# Side-chain requirements of a minibinder against a Gemmatimonadota antioxidant protein

An arginine on a loop of the target distinguished this site, meeting acidic, aliphatic and aromatic side chains of the starting 65-residue minibinder at once. The target was an alkyl hydroperoxide reductase subunit C/thiol specific antioxidant domain-containing protein from unclassified Gemmatimonadota. All structures were computed, and every effect on binding is a prediction drawn from them, not a measurement.

Target sequence: MRGKASAVARRGAVLPGFMLPAIDGSSVSLESYRGRTNLVVVFAGDKMDESAVAVLLEELVARREEFTLEAAQVLVAVTSRPAAVPQRGRWAFPVLVDDGAHIHRNVGATDAAGRPAPAVFVTDRFREIYAAYLSGQGSALPGAKEILEWLVFINIQCPECGVPEWPT

Starting binder sequence: NIFDADMTPEEREEYARLEAEYERYLNASDSSEDARRRRRRMLFIIWRARLELLRRVRRRRLRRR

The two are predicted to dock like this:
Amino acid sequence: MRGKASAVARRGAVLPGFMLPAIDGSSVSLESYRGRTNLVVVFAGDKMDESAVAVLLEELVARREEFTLEAAQVLVAVTSRPAAVPQRGRWAFPVLVDDGAHIHRNVGATDAAGRPAPAVFVTDRFREIYAAYLSGQGSALPGAKEILEWLVFINIQCPECGVPEWPT
Amino acid sequence: NIFDADMTPEEREEYARLEAEYERYLNASDSSEDARRRRRRMLFIIWRARLELLRRVRRRRLRRR
Repeated sequence: MRGKASAVARRGAVLPGFMLPAIDGSSVSLESYRGRTNLVVVFAGDKMDESAVAVLLEELVARREEFTLEAAQVLVAVTSRPAAVPQRGRWAFPVLVDDGAHIHRNVGATDAAGRPAPAVFVTDRFREIYAAYLSGQGSALPGAKEILEWLVFINIQCPECGVPEWPT
Repeated sequence: NIFDADMTPEEREEYARLEAEYERYLNASDSSEDARRRRRRMLFIIWRARLELLRRVRRRRLRRR
């Protein structure tokens, strides 16, 4: 499995809910997505412009139609407003401000010293975590292809509907 | 949604019906564990139907190029 050597799957754990202001002035709560979309939450810290994070974000924007087909909302959380904020209306997804890094710390998007570090969570529509990539703990960040594979897997899971459909 | 312009009027109506039905089940209260399982099953069925409709629209768009 190329590019998955550092991924950690945490079935059964739930991503905590939170509410944060977006850079466009609106307020975004994860509760508003509950039951409605899968989530891809990118915690960028203050490293939105660093190459690994920037490459991932560009891939997510370029492939936004595929995320729509998998019923997924992409959200990006930063610890400070970026100096080069994209023109409003050009972003494919909300950018949320976690001033003081409280949510980053709460979800473990930190390094060993407790400083914010990039992380990616992929969850179902009830925020059950299917994949967590914690770069502050040595995990490589995923590409969009790997995230989409998790979303396909998520979308065939229905424990209450009977036997799950497992990829072979 | 980003596929709205590619849908036929019939597909838009079906998508709207699926969304409304999904919301109805999503917001329903459960009186028992059996009711909860039935509601969750209906949510999944509608979820899959909505996604399949979107995939069908996208496949048709790709064939028209």

That arginine, R36, lay against binder E23 and L26 of helix 1 and W47 of helix 2. The binder's N-terminal loop and the later turns of helix 2 met the target helix bearing E65, T68, L69 and E70. Each variant was made from, and compared with, the current lead, meaning the best binder up to that point.

## 1. E23W, R37Y and R55H

Binder E23 and R55 formed salt bridges with target R36 and E70, respectively. R55 also rested against target L69, while R37 in helix 2 grazed target E160. Predicted binding was reduced. The variant could not be placed reliably, and the loss of the salt bridges was a plausible cause.

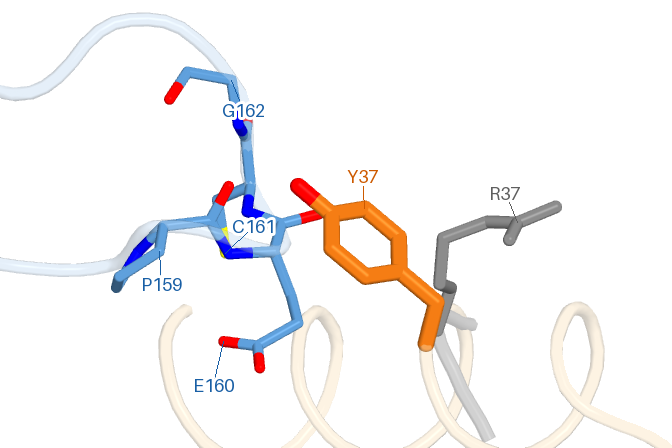
R37Y overlaid on the earlier pose near target P159, E160 and C161, with the old side chain gray, the new one orange and target residues blue. The close-ups each come from a single predicted structure, whose polar contacts are dashed; some don't hold up in repeat predictions, and the text doesn't count them.

## 2. I2E and R48N

In the binder's N-terminal loop, I2 lay against target E65 and T68, while R48 in helix 2 only brushed target N155. The variant was expected to be a stronger binder and became the current lead. E2 kept the isoleucine's contacts and added a hydrogen bond to T68, perhaps offsetting the like charge of nearby E65. N48 remained marginal to N155, but neither mutation could be credited alone.

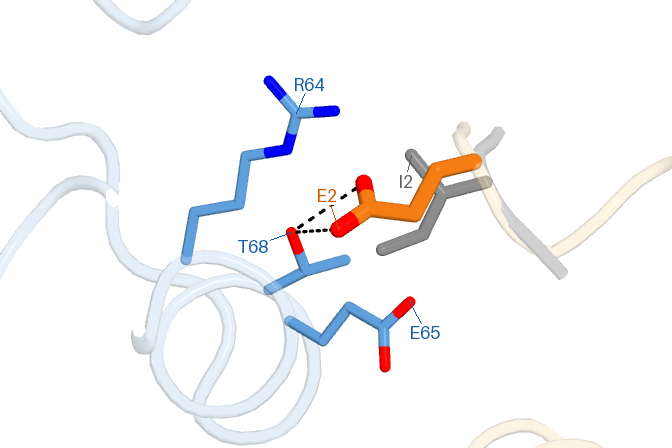
I2E beside target R64, E65 and T68.

## 3. R41W and W47D

On helix 2, R41 scarcely reached target C161, whereas W47 nestled among target R36, T37, A71 and R125 and hydrogen-bonded to N155. Predicted binding was greatly reduced, and no dependable complex emerged. A short, charged aspartate probably could not replace the broad indole surface or its hydrogen-bond donor.

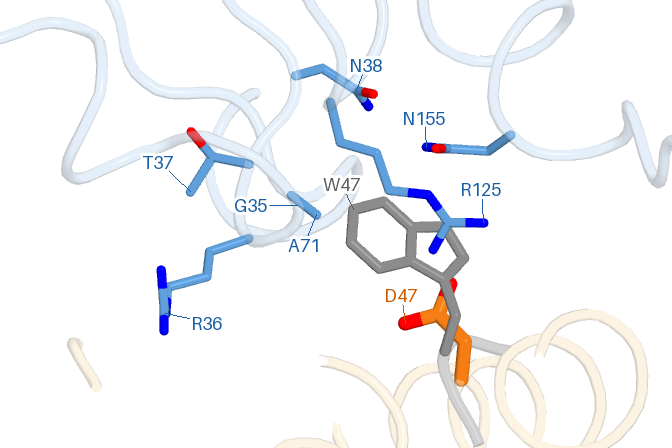
W47D overlaid on the earlier pose, among target R36, A71, R125 and N155.

## 4. L51F and R55G

Further along helix 2, L51 contacted target A71 and N155, and R55 paired with target E70. A much weaker binder was expected from these mutations. The binding geometry was uncertain, but phenylalanine may have crowded the site, while glycine could form no salt bridge and may have loosened the helix.

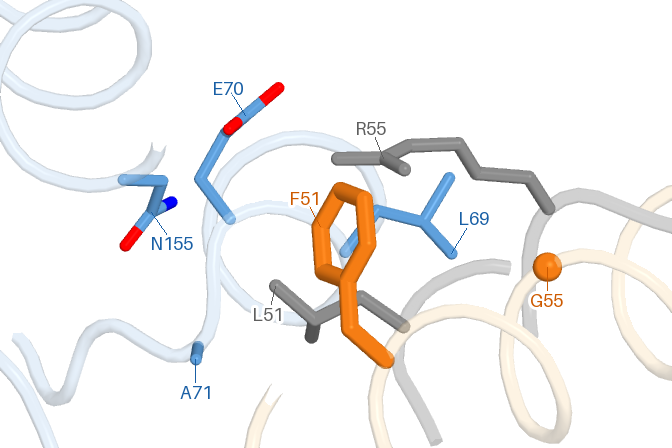
L51F and R55G with target L69, E70, A71 and N155.

## 5. R61F

Near the end of helix 2, R61 formed a salt bridge with target E65. This single mutation reduced predicted binding. Phenylalanine found no lasting partner, suggesting that positive charge was what made the position useful beside this acidic helix.

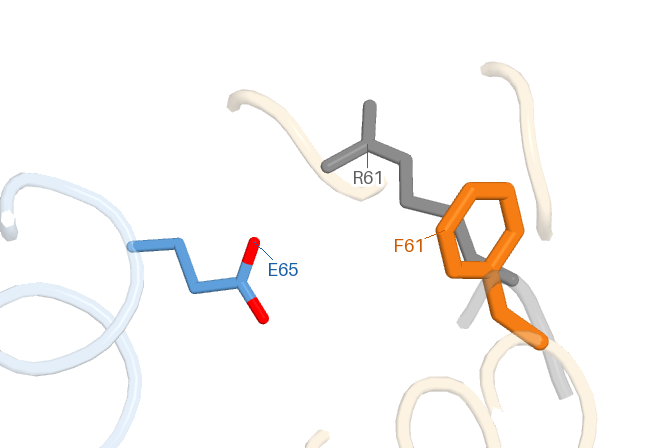
R61F with target E65.

## 6. L26S, L51S and L54T

Binder L26 covered target G35 and R36, L51 met target A71 and N155, and L54 skimmed target T68 and L69. Predicted binding was sharply reduced, with no reliable placement of the binder. Small hydroxyl-bearing side chains probably gave up too much packing across both helices.

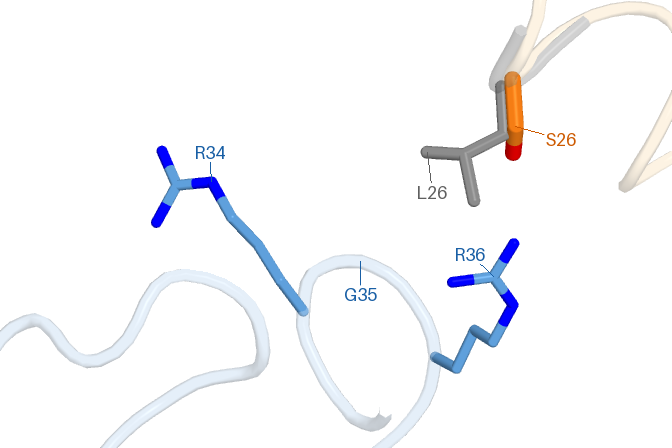
L26S overlaid on the earlier pose beside target R34, G35 and R36.

## 7. R37E and L43A

Both helix 2 positions were peripheral, with R37 just reaching target E160 and L43 just reaching target R125. The variant was expected to be a weaker binder. E37 held no persistent contact, A43 grazed E160, and binder F44 lost its contact with target C161. Repulsion between E37 and E160 may have contributed.

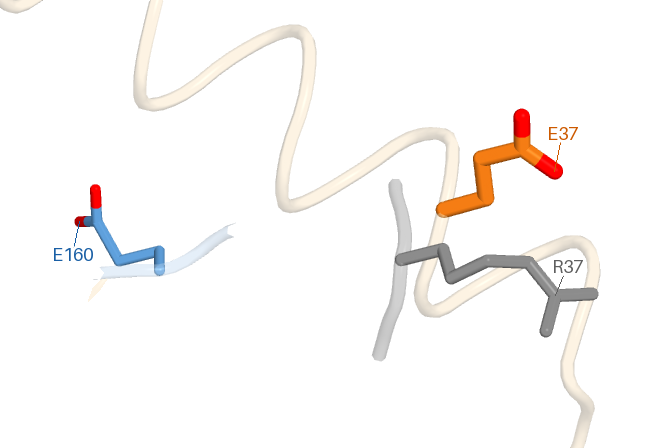
R37E with target E160.

## 8. R58I

In the current lead, R58 of helix 2 lay against target L69. Isoleucine greatly reduced predicted binding and left the complex poorly defined. Hydrophobicity alone apparently did not suffice beside this leucine, perhaps because a short, β-branched side chain lacked the necessary reach.

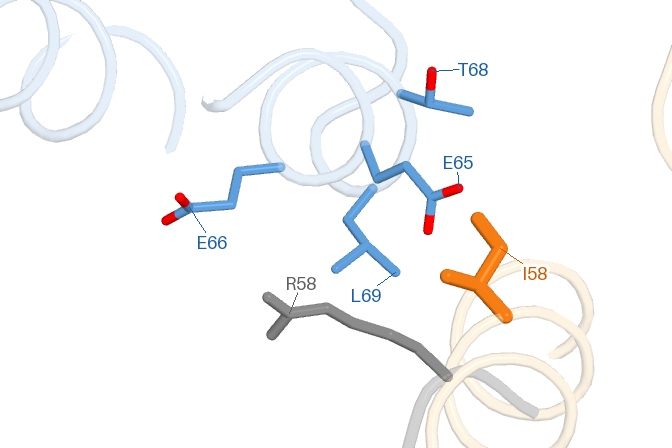
R58I near target E65, E66, T68 and L69.

## 9. L26H and R58P

These mutations replaced binder L26, which rested on target G35 and R36, and binder R58, which rested on target L69. The result was expected to be a far weaker binder. No trustworthy pose was obtained. Proline probably disturbed helix 2, and histidine may have fitted the target loop less well than leucine.

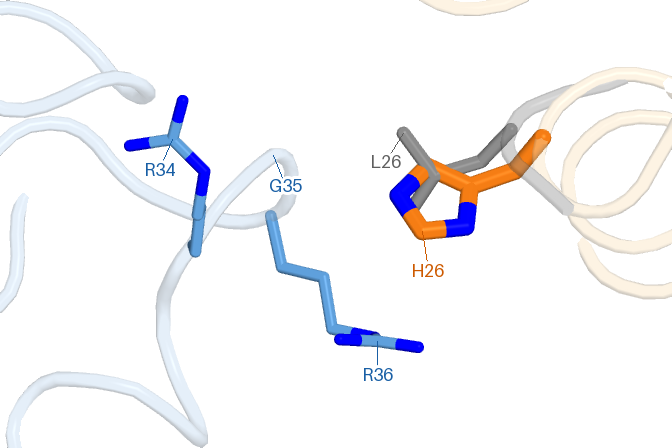
L26H overlaid on the earlier pose near target R34, G35 and R36.

## 10. F44S

F44 projected from helix 2 onto target loop residues Q157, C158 and C161. Predicted binding was improved, and the mutation joined the current lead. Serine contacted target P159 instead. The loop may have accommodated a small polar residue more easily than a phenyl ring, although the contacts alone did not explain the gain.

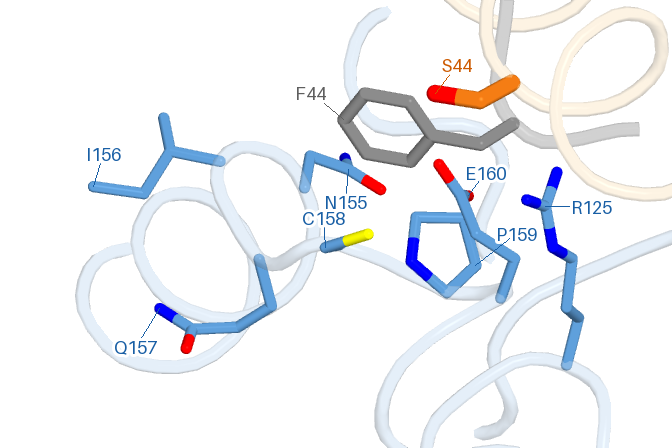
F44S beside target Q157, C158, P159 and E160.

## 11. F3H and L43Y

F3 in the binder's N-terminal loop lay across target E65, T68 and L69, while binder L43 now had no stable partner. Predicted binding was greatly reduced. No pose was dependable, but the more polar histidine may have been a poor match for the nonpolar surfaces of T68 and L69. An effect of the bulky tyrosine could not be excluded.

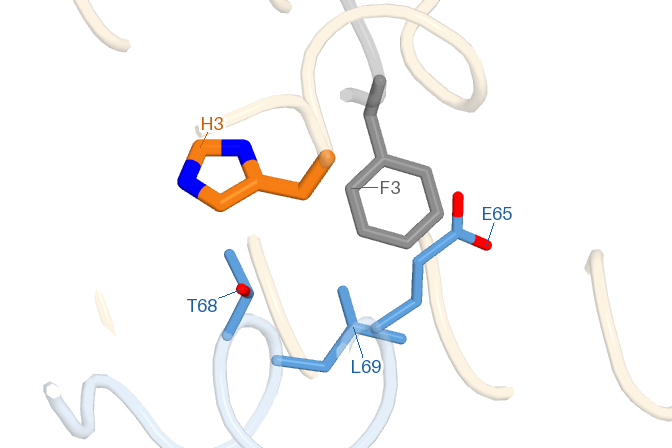
F3H with target E65, T68 and L69.

## 12. F3H, W47F and L51I

Binder F3 touched target E65, T68 and L69, and binder L51 touched A71 and N155. Binder W47 occupied its site by target R36, A71 and R125, hydrogen-bonded to N155. A much weaker binder was expected, and its placement was unresolved. Although each substitution was fairly conservative, phenylalanine lacks the indole NH and isoleucine branches closer to the backbone, so either could have compounded any cost of F3H.

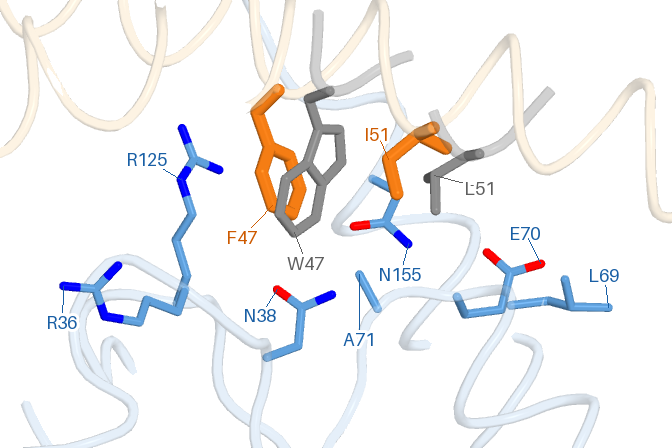
W47F and L51I among target R36, A71, R125 and N155.

## 13. E2T and Y22E

Binder E2 contacted target E65 and hydrogen-bonded to T68. Y22, in helix 1, hydrogen-bonded to target R125 and the backbone of G35. Together the mutations reduced predicted binding severely, leaving no well-defined complex. Glutamate might seem suited to R125, but it probably could not reproduce the reach and packing of tyrosine.

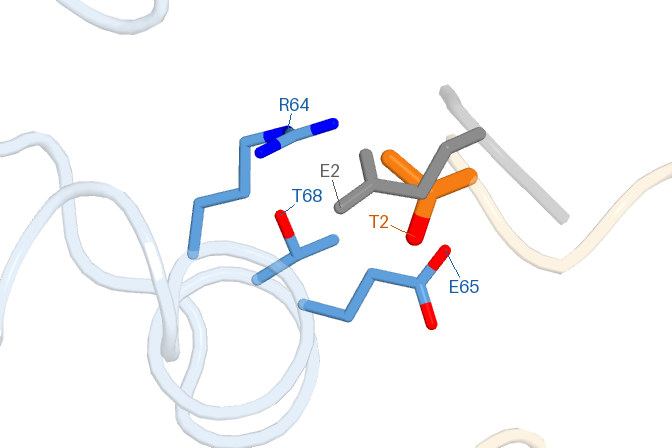
E2T beside target R64, E65 and T68.

## 14. D34S, L51Q and R58Y

Along helix 2, D34 had no regular contact, L51 met target A71 and N155, and R58 met target L69. Predicted binding was improved, and all three mutations were carried forward. Q51 hydrogen-bonded to the backbone of L69, Y58 lay against the same residue, and S34 stayed free. The new bond and the aromatic surface may have outweighed the contacts lost between binder E2 and F3 and target E65, and between binder W47 and target T37.

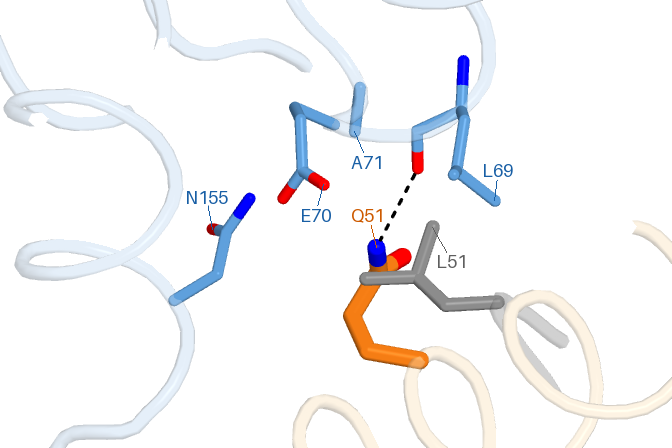
L51Q with target L69, E70, A71 and N155.

## 15. R38Y and R63A

Neither of these helix 2 arginines engaged the target consistently. The variant was expected to be a stronger binder and became the current lead. The new side chains also made no lasting contact, but binder S44 now reached target C158 and binder Y58 reached target E65. The benefit was presumably indirect, perhaps through less repulsion within the arginine-rich helix.

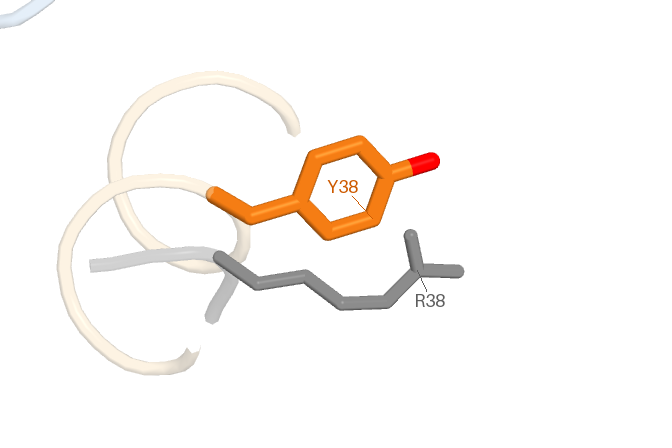
R38Y, with no target residue near enough to be drawn.

## 16. F3N and W47E

Binder F3 rested on target T68 and L69, while W47 contacted target R36, A71 and R125 and bonded to N155. Predicted binding was greatly reduced, and the binder could not be positioned with confidence. Removing both aromatic rings probably stripped packing from separate parts of the interface.

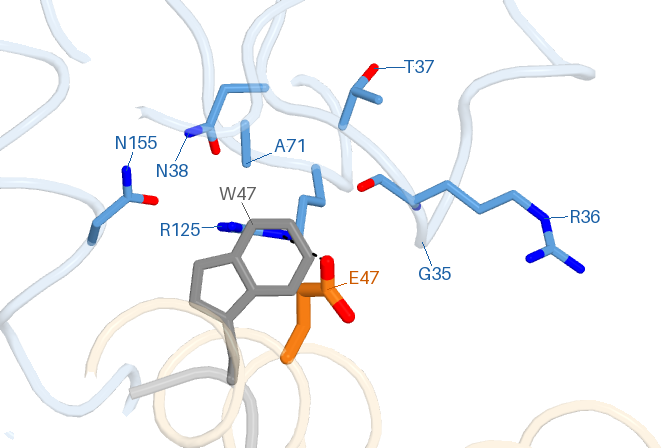
W47E among target R36, A71, R125 and N155.

## 17. E2N and F3R

In the binder's N-terminal loop, E2 touched target T68, and F3 touched T68 and L69. The mutations were expected to give a far weaker binder. Neither new residue kept a stable contact, and a salt bridge from binder R65 to target E65 disappeared. The loop appeared to have lost its hold on the target helix.

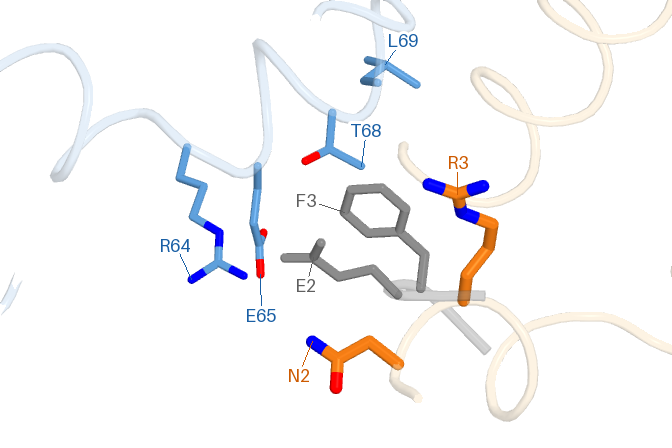
F3R and E2N near target R64, E65, T68 and L69.

## 18. N48R, Q51L and Y58R

This variant restored three starting residues in helix 2. N48 had come to contact target I156, Q51 touched target N155 and bonded to the L69 backbone, and Y58 spanned target E65, E66 and L69. Predicted binding was greatly reduced. R48 only brushed target C158 and C161, L51 kept N155 without the hydrogen bond, and R58 kept only L69. Binder S44 and R65 also lost target C158 and E65, respectively. The replaced residues therefore seemed valuable as a group, although their shares were not separated.

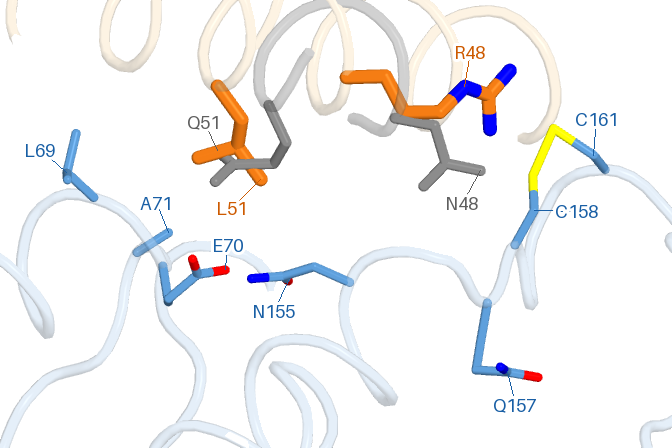
Q51L and N48R with target L69, N155, C158 and C161.

## The final design and what the target favored

The best design was variant 15, which carried I2E, D34S, R38Y, F44S, R48N, L51Q, R58Y and R63A. It was expected to be a much stronger binder than the starting design.

Final binder sequence: NEFDADMTPEEREEYARLEAEYERYLNASDSSESARRYRRRMLSIIWNARQELLRRVYRRRLARR

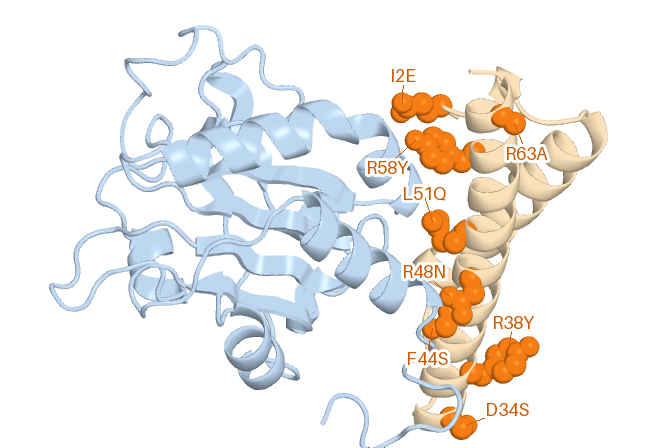
The final complex, with the target pale blue, the binder pale orange and side chains that differ from the start as orange spheres.

The predictions favored an interface built on binder W47, lying among target R36, A71 and R125 and bonded to N155, and on binder F3 against target T68 and L69. Helix 1 complemented the target's G35–R36 loop with hydrogen-bonding Y22, acidic E23 and hydrophobic L26. Every variant that replaced one of these had reduced predicted binding, although none was changed alone.

Along helix 2, the predictions favored a small serine at 44 and, in combination, amides at 48 and 51 with tyrosine at 58. They also favored keeping arginines at 55 and 61 opposite target E70 and E65. The clearest choices to avoid were isoleucine at 58 and phenylalanine at 61. Combined mutations further argued against polar replacements at 3, 26 and 47, an acidic residue at 37 near target E160, and glycine or proline within the binding helix.